Scientist: The surface this nanobody covers lies on the archaeal small ribosomal subunit protein eS24, and it mixes exposed hydrophobic side chains with charged ones.

The target sequence is MEIEVVSERNNPLLRRVELRIRVEHKGKKTPTRDEVREAIAKIKKVQKDRVIVDYLHSEFGWGVSRGYVKIYDTKKDALEIEEEHILIRNGLIEKKEG

The starting nanobody is DVQLVESGGGLVQPGGSLRLSCAASESIFSISRLAWYRQGPGEQRELVAVILSSGNTLYADSVKGRFTISRDNAKNMVYLLMSNLRPEDTAVYYCNRLGHGPWGQGTQVTVSS

Here is the predicted structure of the unmutated complex.
Amino acid sequence: MEIEVVSERNNPLLRRVELRIRVEHKGKKTPTRDEVREAIAKIKKVQKDRVIVDYLHSEFGWGVSRGYVKIYDTKKDALEIEEEHILIRNGLIEKKEG
Amino acid sequence: DVQLVESGGGLVQPGGSLRLSCAASESIFSISRLAWYRQGPGEQRELVAVILSSGNTLYADSVKGRFTISRDNAKNMVYLLMSNLRPEDTAVYYCNRLGHGPWGQGTQVTVSS
């Protein structure tokens, strides 16, 4: 897959950088959040556990997805600030029983 | 969806203080992030303060040391204590779940020069 960072916004209040991305995956399935996290971590040269995929939406007829990615200053910041269901979807925490 | 209703705005002199209130339609105990935003004339809505379920708070640089966000889960209330107010603090203030859920009508704060 090929990833383009379409825009980047620094958010110092929330201790993160916010990315809009475009993912090309022509002829292949939409990539997983984990695959996108790993790829962004390599591009930005940051630890994977700082990278959160908020959403990833595929577009019909093109093999392209658009995503919203947050890179927190630290894993601790992500765990403190980000929504629990987003953390679960990104594998940073496990869903609590009961 | 939790409805959040802002109140407590008004006209205040520069250097004055004001406390804004935000009443929730249901329990906020499980809501991990609550925030105040403001929108000045002709400006975009901006994030001012955040309070997390841990009790930790985050502030925009423009209000640090002057504004204090707090929450009272038992009363389903969020507060913004504003002190040493400046004309540039003039705005409609909104309480929200950090960009999630519906926006209220807000409460107007006017700091006269």
């Amino acid at each position: 897959m090929e990833i383009e960072v379409v825009s980047e916004r620094n958010n110092p209040l929330l201790r993160r950088v916010e990315l809009r991305i475009r993912v090309e995956h022509k002829g292949k399935k939409t990539p997983t959040r984990d695959e996108v996290r790993e790829a962004i971590a390599k591009i930005k040269k940051v630890q994977k556990d700082r990278v959160i995929v908020d959403y990833l939406h595929s577009e019909f007829g093109w093999g392209v997805s658009r995503g919203y990615v947050k890179i927190y200053d630290t894993k601790k910041d992500a765990l403190e600030i980000e929504e629990e269901h987003i953390l679960i979807r990104n594998g940073l925490i496990e869903k609590k029983e009961g | 969806d939790v409805q959040l209703v802002e109140s407590g705005g008004g006209l205040v002199q520069p250097g004055g203080s004001l406390r804004l209130s935000c009443a929730a339609s249901e329990s906020i105990f499980s809501i991990s992030r609550l925030a105040w935003y403001r929108q000045g004339p002709g400006e975009q809505r901006e994030l001012v303060a955040v309070i997390l379920s841990s009790g930790n708070t985050l502030y925009a640089d423009s209000v640090k040391g002057r504004f204090t966000i707090s929450r009272d889960n038992a009363k389903n209330m969020v507060y913004l204590l504003m002190s040493n107010l400046r004309p540039e603090d003039t705005a409609v203030y909104y309480c929200n779940r950090l960009g999630h859920g519906p926006w209220g009508q807000g409460t107007q704060v006017t700091v006269s020069s």

Numbering runs sequentially along each chain, with no antibody scheme. How does the binder sit?

Colleague: Its Leu47, Leu58 and Leu98 together cover the target's helical Leu13, Leu14 and Ile81. Its Leu52 and Asn56 meet target Glu80, while its Arg33 and His100 reach target Glu83. All structures and outcomes here are computed rather than measured, so the binding effects may be mistaken.

Scientist: With methionine in place of the binder's Leu58, in CDR2, would binding suffer?

Colleague: Yes, it is predicted to suffer. Leucine rests against target Leu13 and Ile81, whereas the methionine variant has no reliable pose. Both are hydrophobic, so leucine's branched shape may matter.

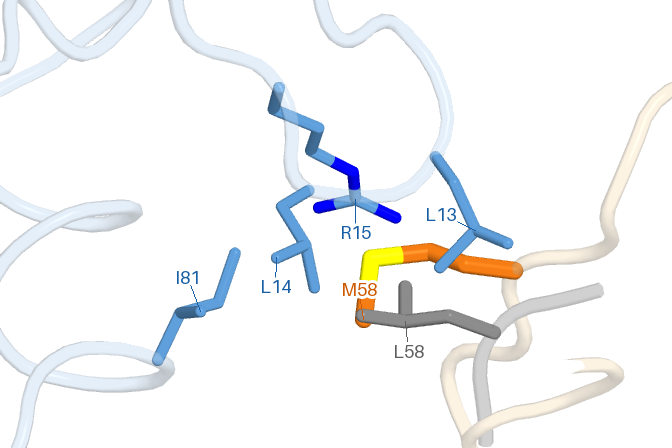
Methionine in place of Leu58, near target Leu13 and Ile81, with the old side chain gray, the new one orange and target residues blue. These views use one predicted model apiece and draw its polar contacts as dashes; some don't hold up in repeat predictions, and the text doesn't count them.

Scientist: Which direction does affinity move with tyrosine in place of the binder's Asn56, also in CDR2?

Colleague: Sharply downward, in the prediction. Asparagine hydrogen-bonds to target Glu80, and with tyrosine the placement becomes uncertain. The ring may be too bulky here.

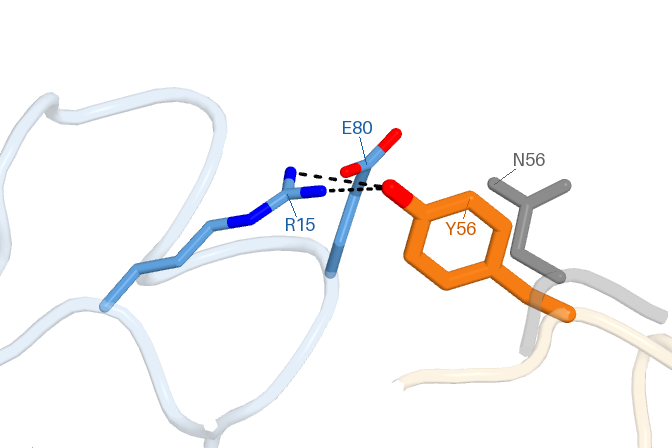
Tyrosine in place of Asn56, with target Arg15 and Glu80.

Scientist: Suppose the binder has arginine in place of Leu98, in CDR3. Is that an upgrade?

Colleague: No, a large predicted downgrade. Leucine lies against target Leu14, and no convincing complex emerges with arginine. A charge probably suits that greasy contact poorly.

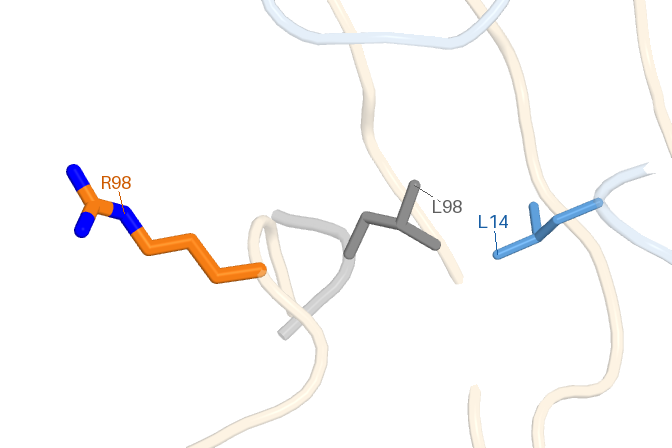
Arginine in place of Leu98, overlaid on the earlier pose beside target Leu14.

Scientist: Would binding suffer with glutamine in place of the binder's Leu58?

Colleague: Yes, badly, by the prediction. Leucine's packing against target Leu13 and Ile81 gives way to an uncertain pose. A polar amide is presumably poor cover for them.

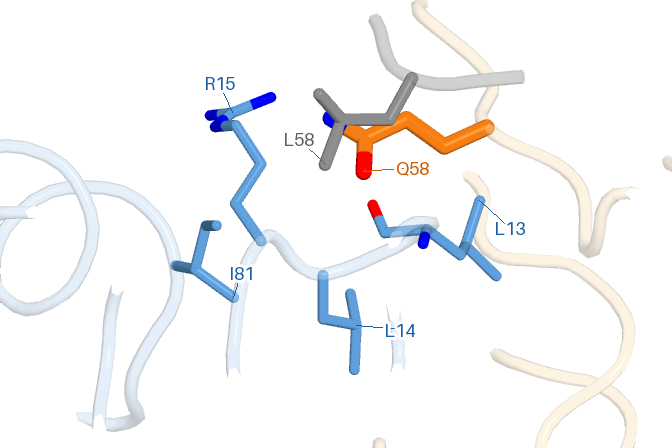
Glutamine in place of Leu58, near target Leu13 and Ile81.

Scientist: Where does affinity go with tyrosine in place of the binder's Ser54, in CDR2?

Colleague: Far downward, as modelled. Serine only grazes target Glu80, yet the tyrosine variant has no dependable placement. Crowding is possible, but the contacts don't explain it.

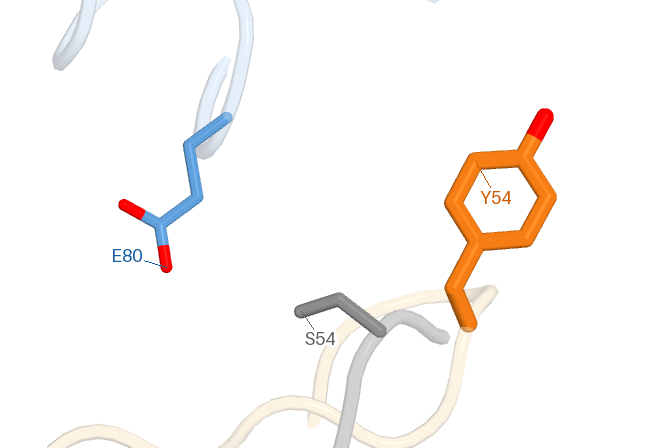
Tyrosine in place of Ser54, with target Glu80.

Scientist: Is lysine in place of the binder's Leu58 an upgrade?

Colleague: No, a steep predicted downgrade, again without a trustworthy pose. All three replacements lack leucine's compact hydrophobic branch, which seems to fit target Leu13 and Ile81. The starting design remains the incumbent, our best so far.

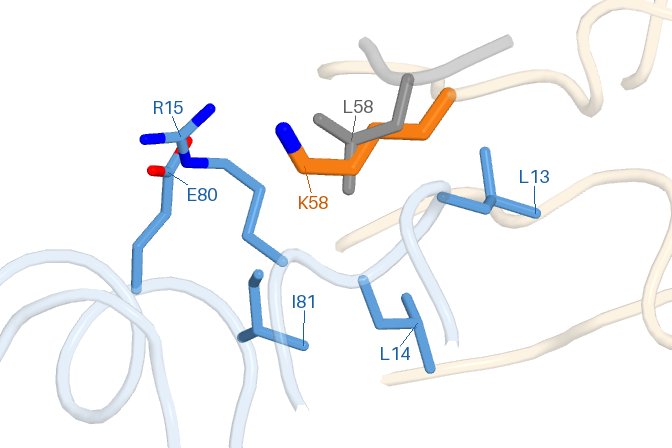
Lysine in place of Leu58, near target Leu13, Glu80 and Ile81.

Scientist: Would arginine in place of the binder's His100, in CDR3, hurt binding?

Colleague: No, predicted binding actually improves. Histidine touches and hydrogen-bonds to target Glu83. Arginine still lies against Glu83 and forms salt bridges with both it and target Asp54. Its reach and positive charge apparently outweigh the nearness of target Lys70. This mutation joins the incumbent.

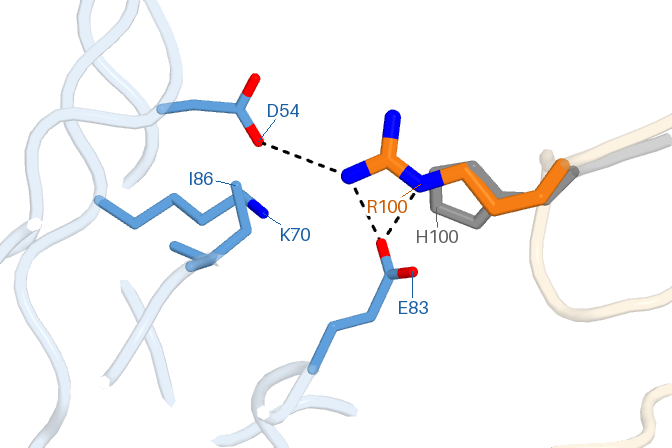
Arginine in place of His100, with target Asp54, Lys70 and Glu83.

Scientist: Which way does affinity move with aspartate in place of the binder's neighboring Gly99?

Colleague: Upward, in the prediction. Glycine has no lasting contact, while aspartate forms salt bridges with target Arg16 and Lys70 and hydrogen-bonds to target Tyr68. These seem to outweigh repulsion from target Glu18, Asp54 and Glu82. Elsewhere, binder Leu52 gains packing with target Ile81, and binder Asn56 loses its bond to Glu80. The incumbent now carries Asp99 and Arg100.

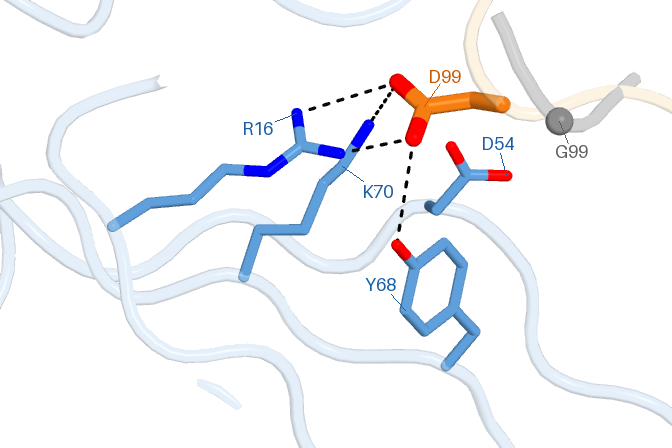
Aspartate in place of Gly99, with target Arg16, Tyr68 and Lys70 and the old binder overlaid on the new pose.

Scientist: Suppose the binder takes arginine in place of Ser32, in CDR1. An upgrade?

Colleague: No, a predicted downgrade. Serine just brushes target Glu83, while arginine hydrogen-bonds to the backbone of target Leu79 and Glu82, and the binder regains contacts with Glu80. However, binder Arg33 loses the salt bridge it has with Glu82 in the incumbent, which may cost more than the new bonds repay.

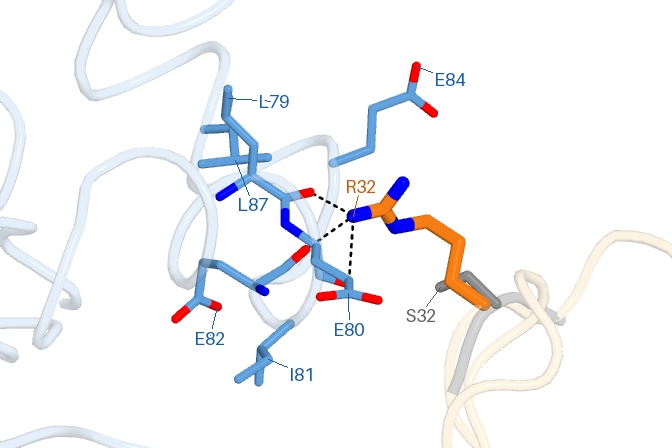
Arginine in place of Ser32, near target Leu79 and Glu82, with the old binder overlaid on the new pose.

Scientist: Would binding suffer with tyrosine in place of the binder's Leu52, in CDR2?

Colleague: Yes, the predicted loss is large. Leucine sits against target Ile81, but tyrosine hardly reaches it. The larger, flat ring evidently cannot reproduce that fit.

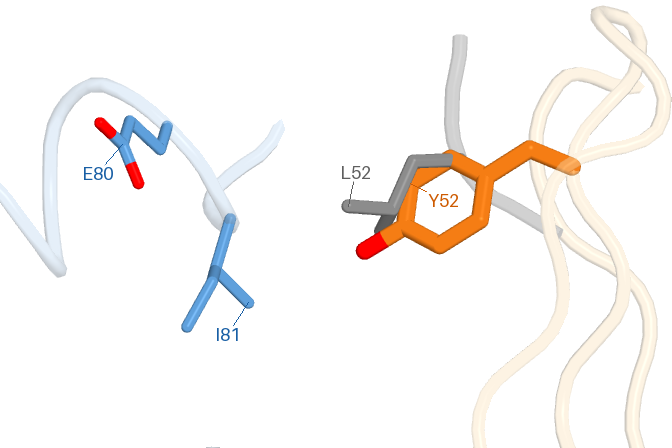
Tyrosine in place of Leu52, with target Glu80 and Ile81.

Scientist: Which direction does affinity take with valine in place of the binder's Tyr59, in CDR2?

Colleague: Nowhere much; it is expected to stay put. Both side chains only skim target Leu13, so the ring seems to contribute little.

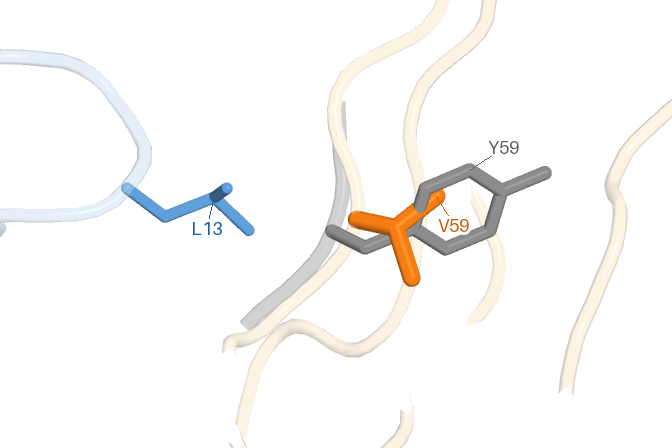
Valine in place of Tyr59, with target Leu13.

Scientist: Would methionine in place of the binder's Tyr59 be an upgrade?

Colleague: No, more of a wash in the prediction. The flexible chain makes the same marginal contact with target Leu13.

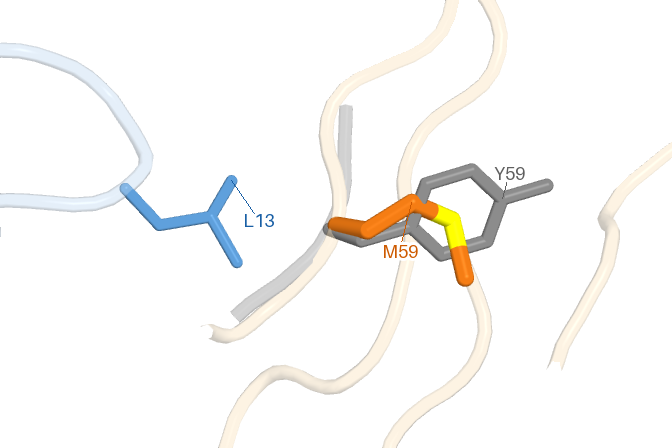
Methionine in place of Tyr59, with target Leu13.

Scientist: Would binding suffer with aspartate in place of the binder's Tyr59?

Colleague: No, it is predicted to hold steady, with the same faint touch on target Leu13. Tolerating even a charge suggests an exposed position at the rim. The incumbent keeps tyrosine.

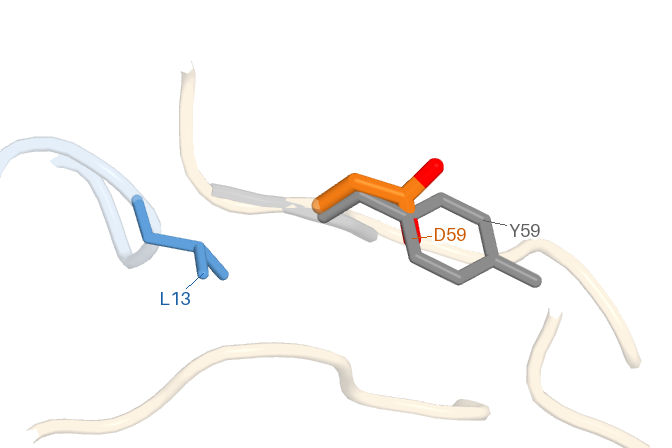
Aspartate in place of Tyr59, with target Leu13.

Scientist: Where does affinity head with asparagine in place of the binder's Asp99?

Colleague: Downward, as computed. Aspartate's links to target Arg16, Lys70 and Tyr68 vanish, and asparagine makes no stable contact, though binder Asn56 recovers its bond to Glu80. The two side chains are similar in size, so this trial points to the charge.

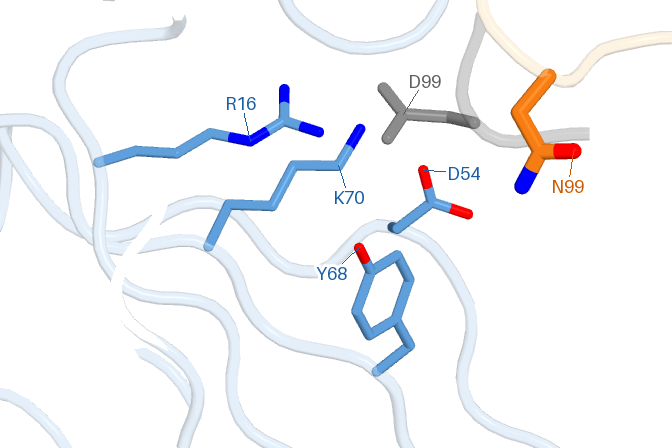
Asparagine in place of Asp99, with target Arg16, Tyr68 and Lys70.

Scientist: Suppose we have tyrosine in place of the binder's Leu98. Is that an upgrade?

Colleague: No, a major predicted downgrade. Leucine's contact with target Leu14 gives way to an unreliable pose. Like arginine, tyrosine is larger and more polar, and may not fit.

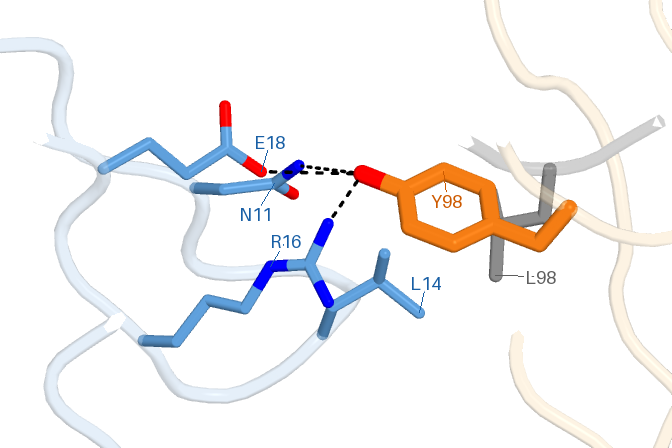
Tyrosine in place of Leu98, near target Leu14 and Arg16.

Scientist: Would phenylalanine in place of the binder's Asp99 harm binding?

Colleague: Yes, severely, the prediction says. The ring leans on target Glu83, giving up aspartate's salt bridges and hydrogen bond. Binder Arg33 also trades its salt bridge with target Glu82 for a backbone bond. Some added packing apparently cannot replace those charge pairs.

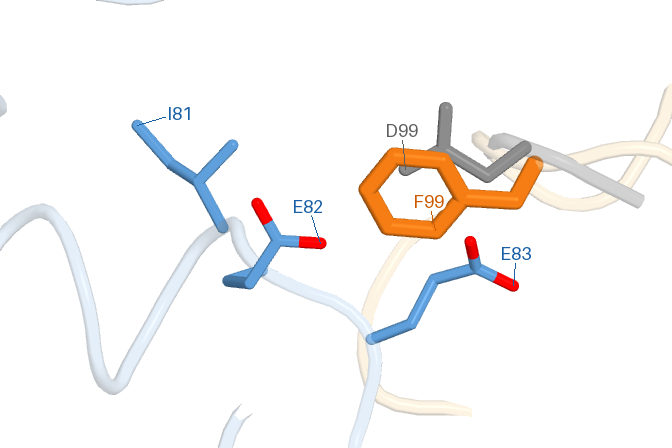
Phenylalanine in place of Asp99, near target Glu82 and Glu83, with the old binder overlaid on the new pose.

Scientist: Which way does affinity move with tyrosine in place of the binder's Arg33, in CDR1?

Colleague: Steeply downward, as modelled. Arginine forms salt bridges with target Glu82 and Glu83 and hydrogen-bonds to the backbone of target Ile81. Tyrosine merely lies against all three. This acidic loop seems to need a positive partner, even with target Arg16 and Lys70 close by.

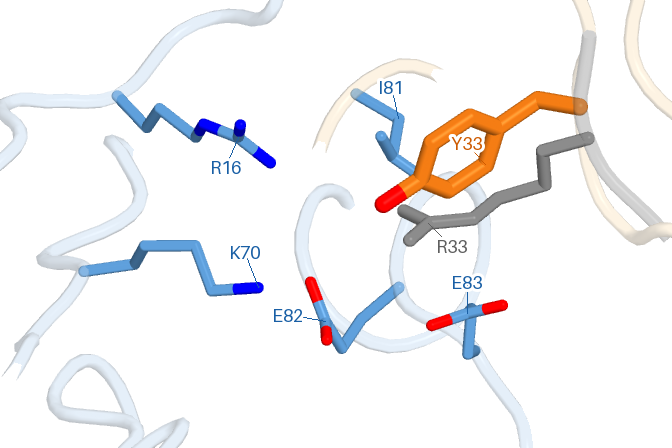
Tyrosine in place of Arg33, with target Ile81, Glu82 and Glu83.

Scientist: Is isoleucine in place of the binder's Leu98 an upgrade?

Colleague: Yes, a predicted upgrade. Both contact target Leu14, but now binder Val50 also packs against target Leu13, and binder Asp99 against target Tyr68. Keeping the size and hydrophobicity while shifting the branch may seat the binder more snugly. The incumbent gains Ile98.

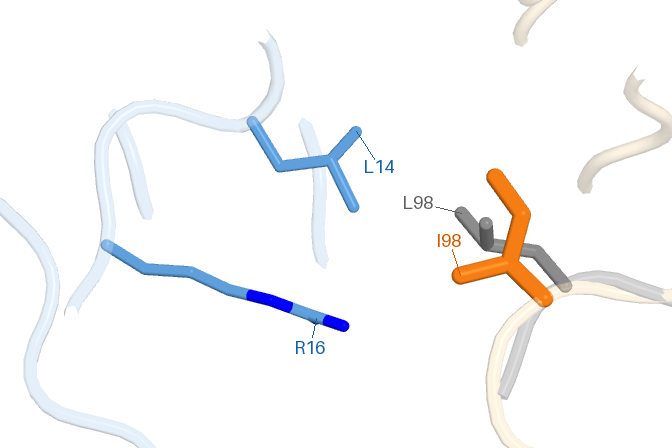
Isoleucine in place of Leu98, with target Leu14 and Arg16.

Scientist: On that incumbent, would binding suffer with methionine in place of the binder's Tyr59?

Colleague: No, it is expected to hold steady. Either residue scarcely meets target Leu13. Binder Arg33 gains packing with target Ile81, while binder Val50 and Leu52 lose theirs with Leu13 and Ile81, respectively. Tyrosine stays.

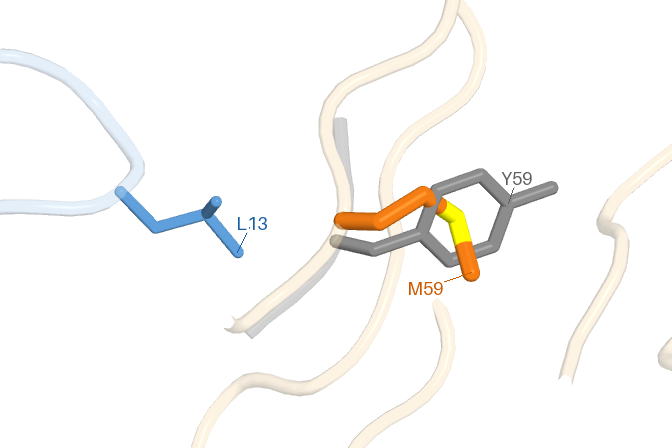
Methionine in place of Tyr59 in the Ile98 design, with target Leu13.

Scientist: Which design comes out best overall?

Colleague: The one with Ile98, Asp99 and Arg100, all in CDR3. It is predicted to bind far better than the start, with moderate confidence in the modelled interface.

Its sequence is DVQLVESGGGLVQPGGSLRLSCAASESIFSISRLAWYRQGPGEQRELVAVILSSGNTLYADSVKGRFTISRDNAKNMVYLLMSNLRPEDTAVYYCNRIDRGPWGQGTQVTVSS

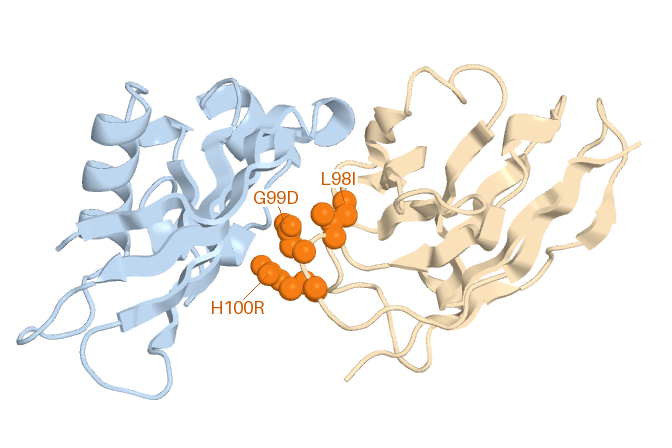
The whole final complex, with the target pale blue, the binder pale orange and the side chains that differ from the start as orange spheres.

Scientist: So what does this target want from a binder?

Colleague: The predictions favor branched aliphatic side chains over its Leu13, Leu14 and Ile81: leucine at binder positions 52 and 58 and isoleucine at 98, supported by the binder's untested Leu47 and Val50. Beside that patch they favor matched charges, with binder Arg33 facing target Glu82 and Glu83, binder Asp99 facing target Arg16 and Lys70, and binder Arg100 facing target Asp54 and Glu83.

Binder position 59 tolerates varied side chains. The predictions argue against tyrosine at 33, 52, 54, 56 or 98, arginine at 32 or 98, unbranched or polar replacements at 58, and giving up the negative charge at 99.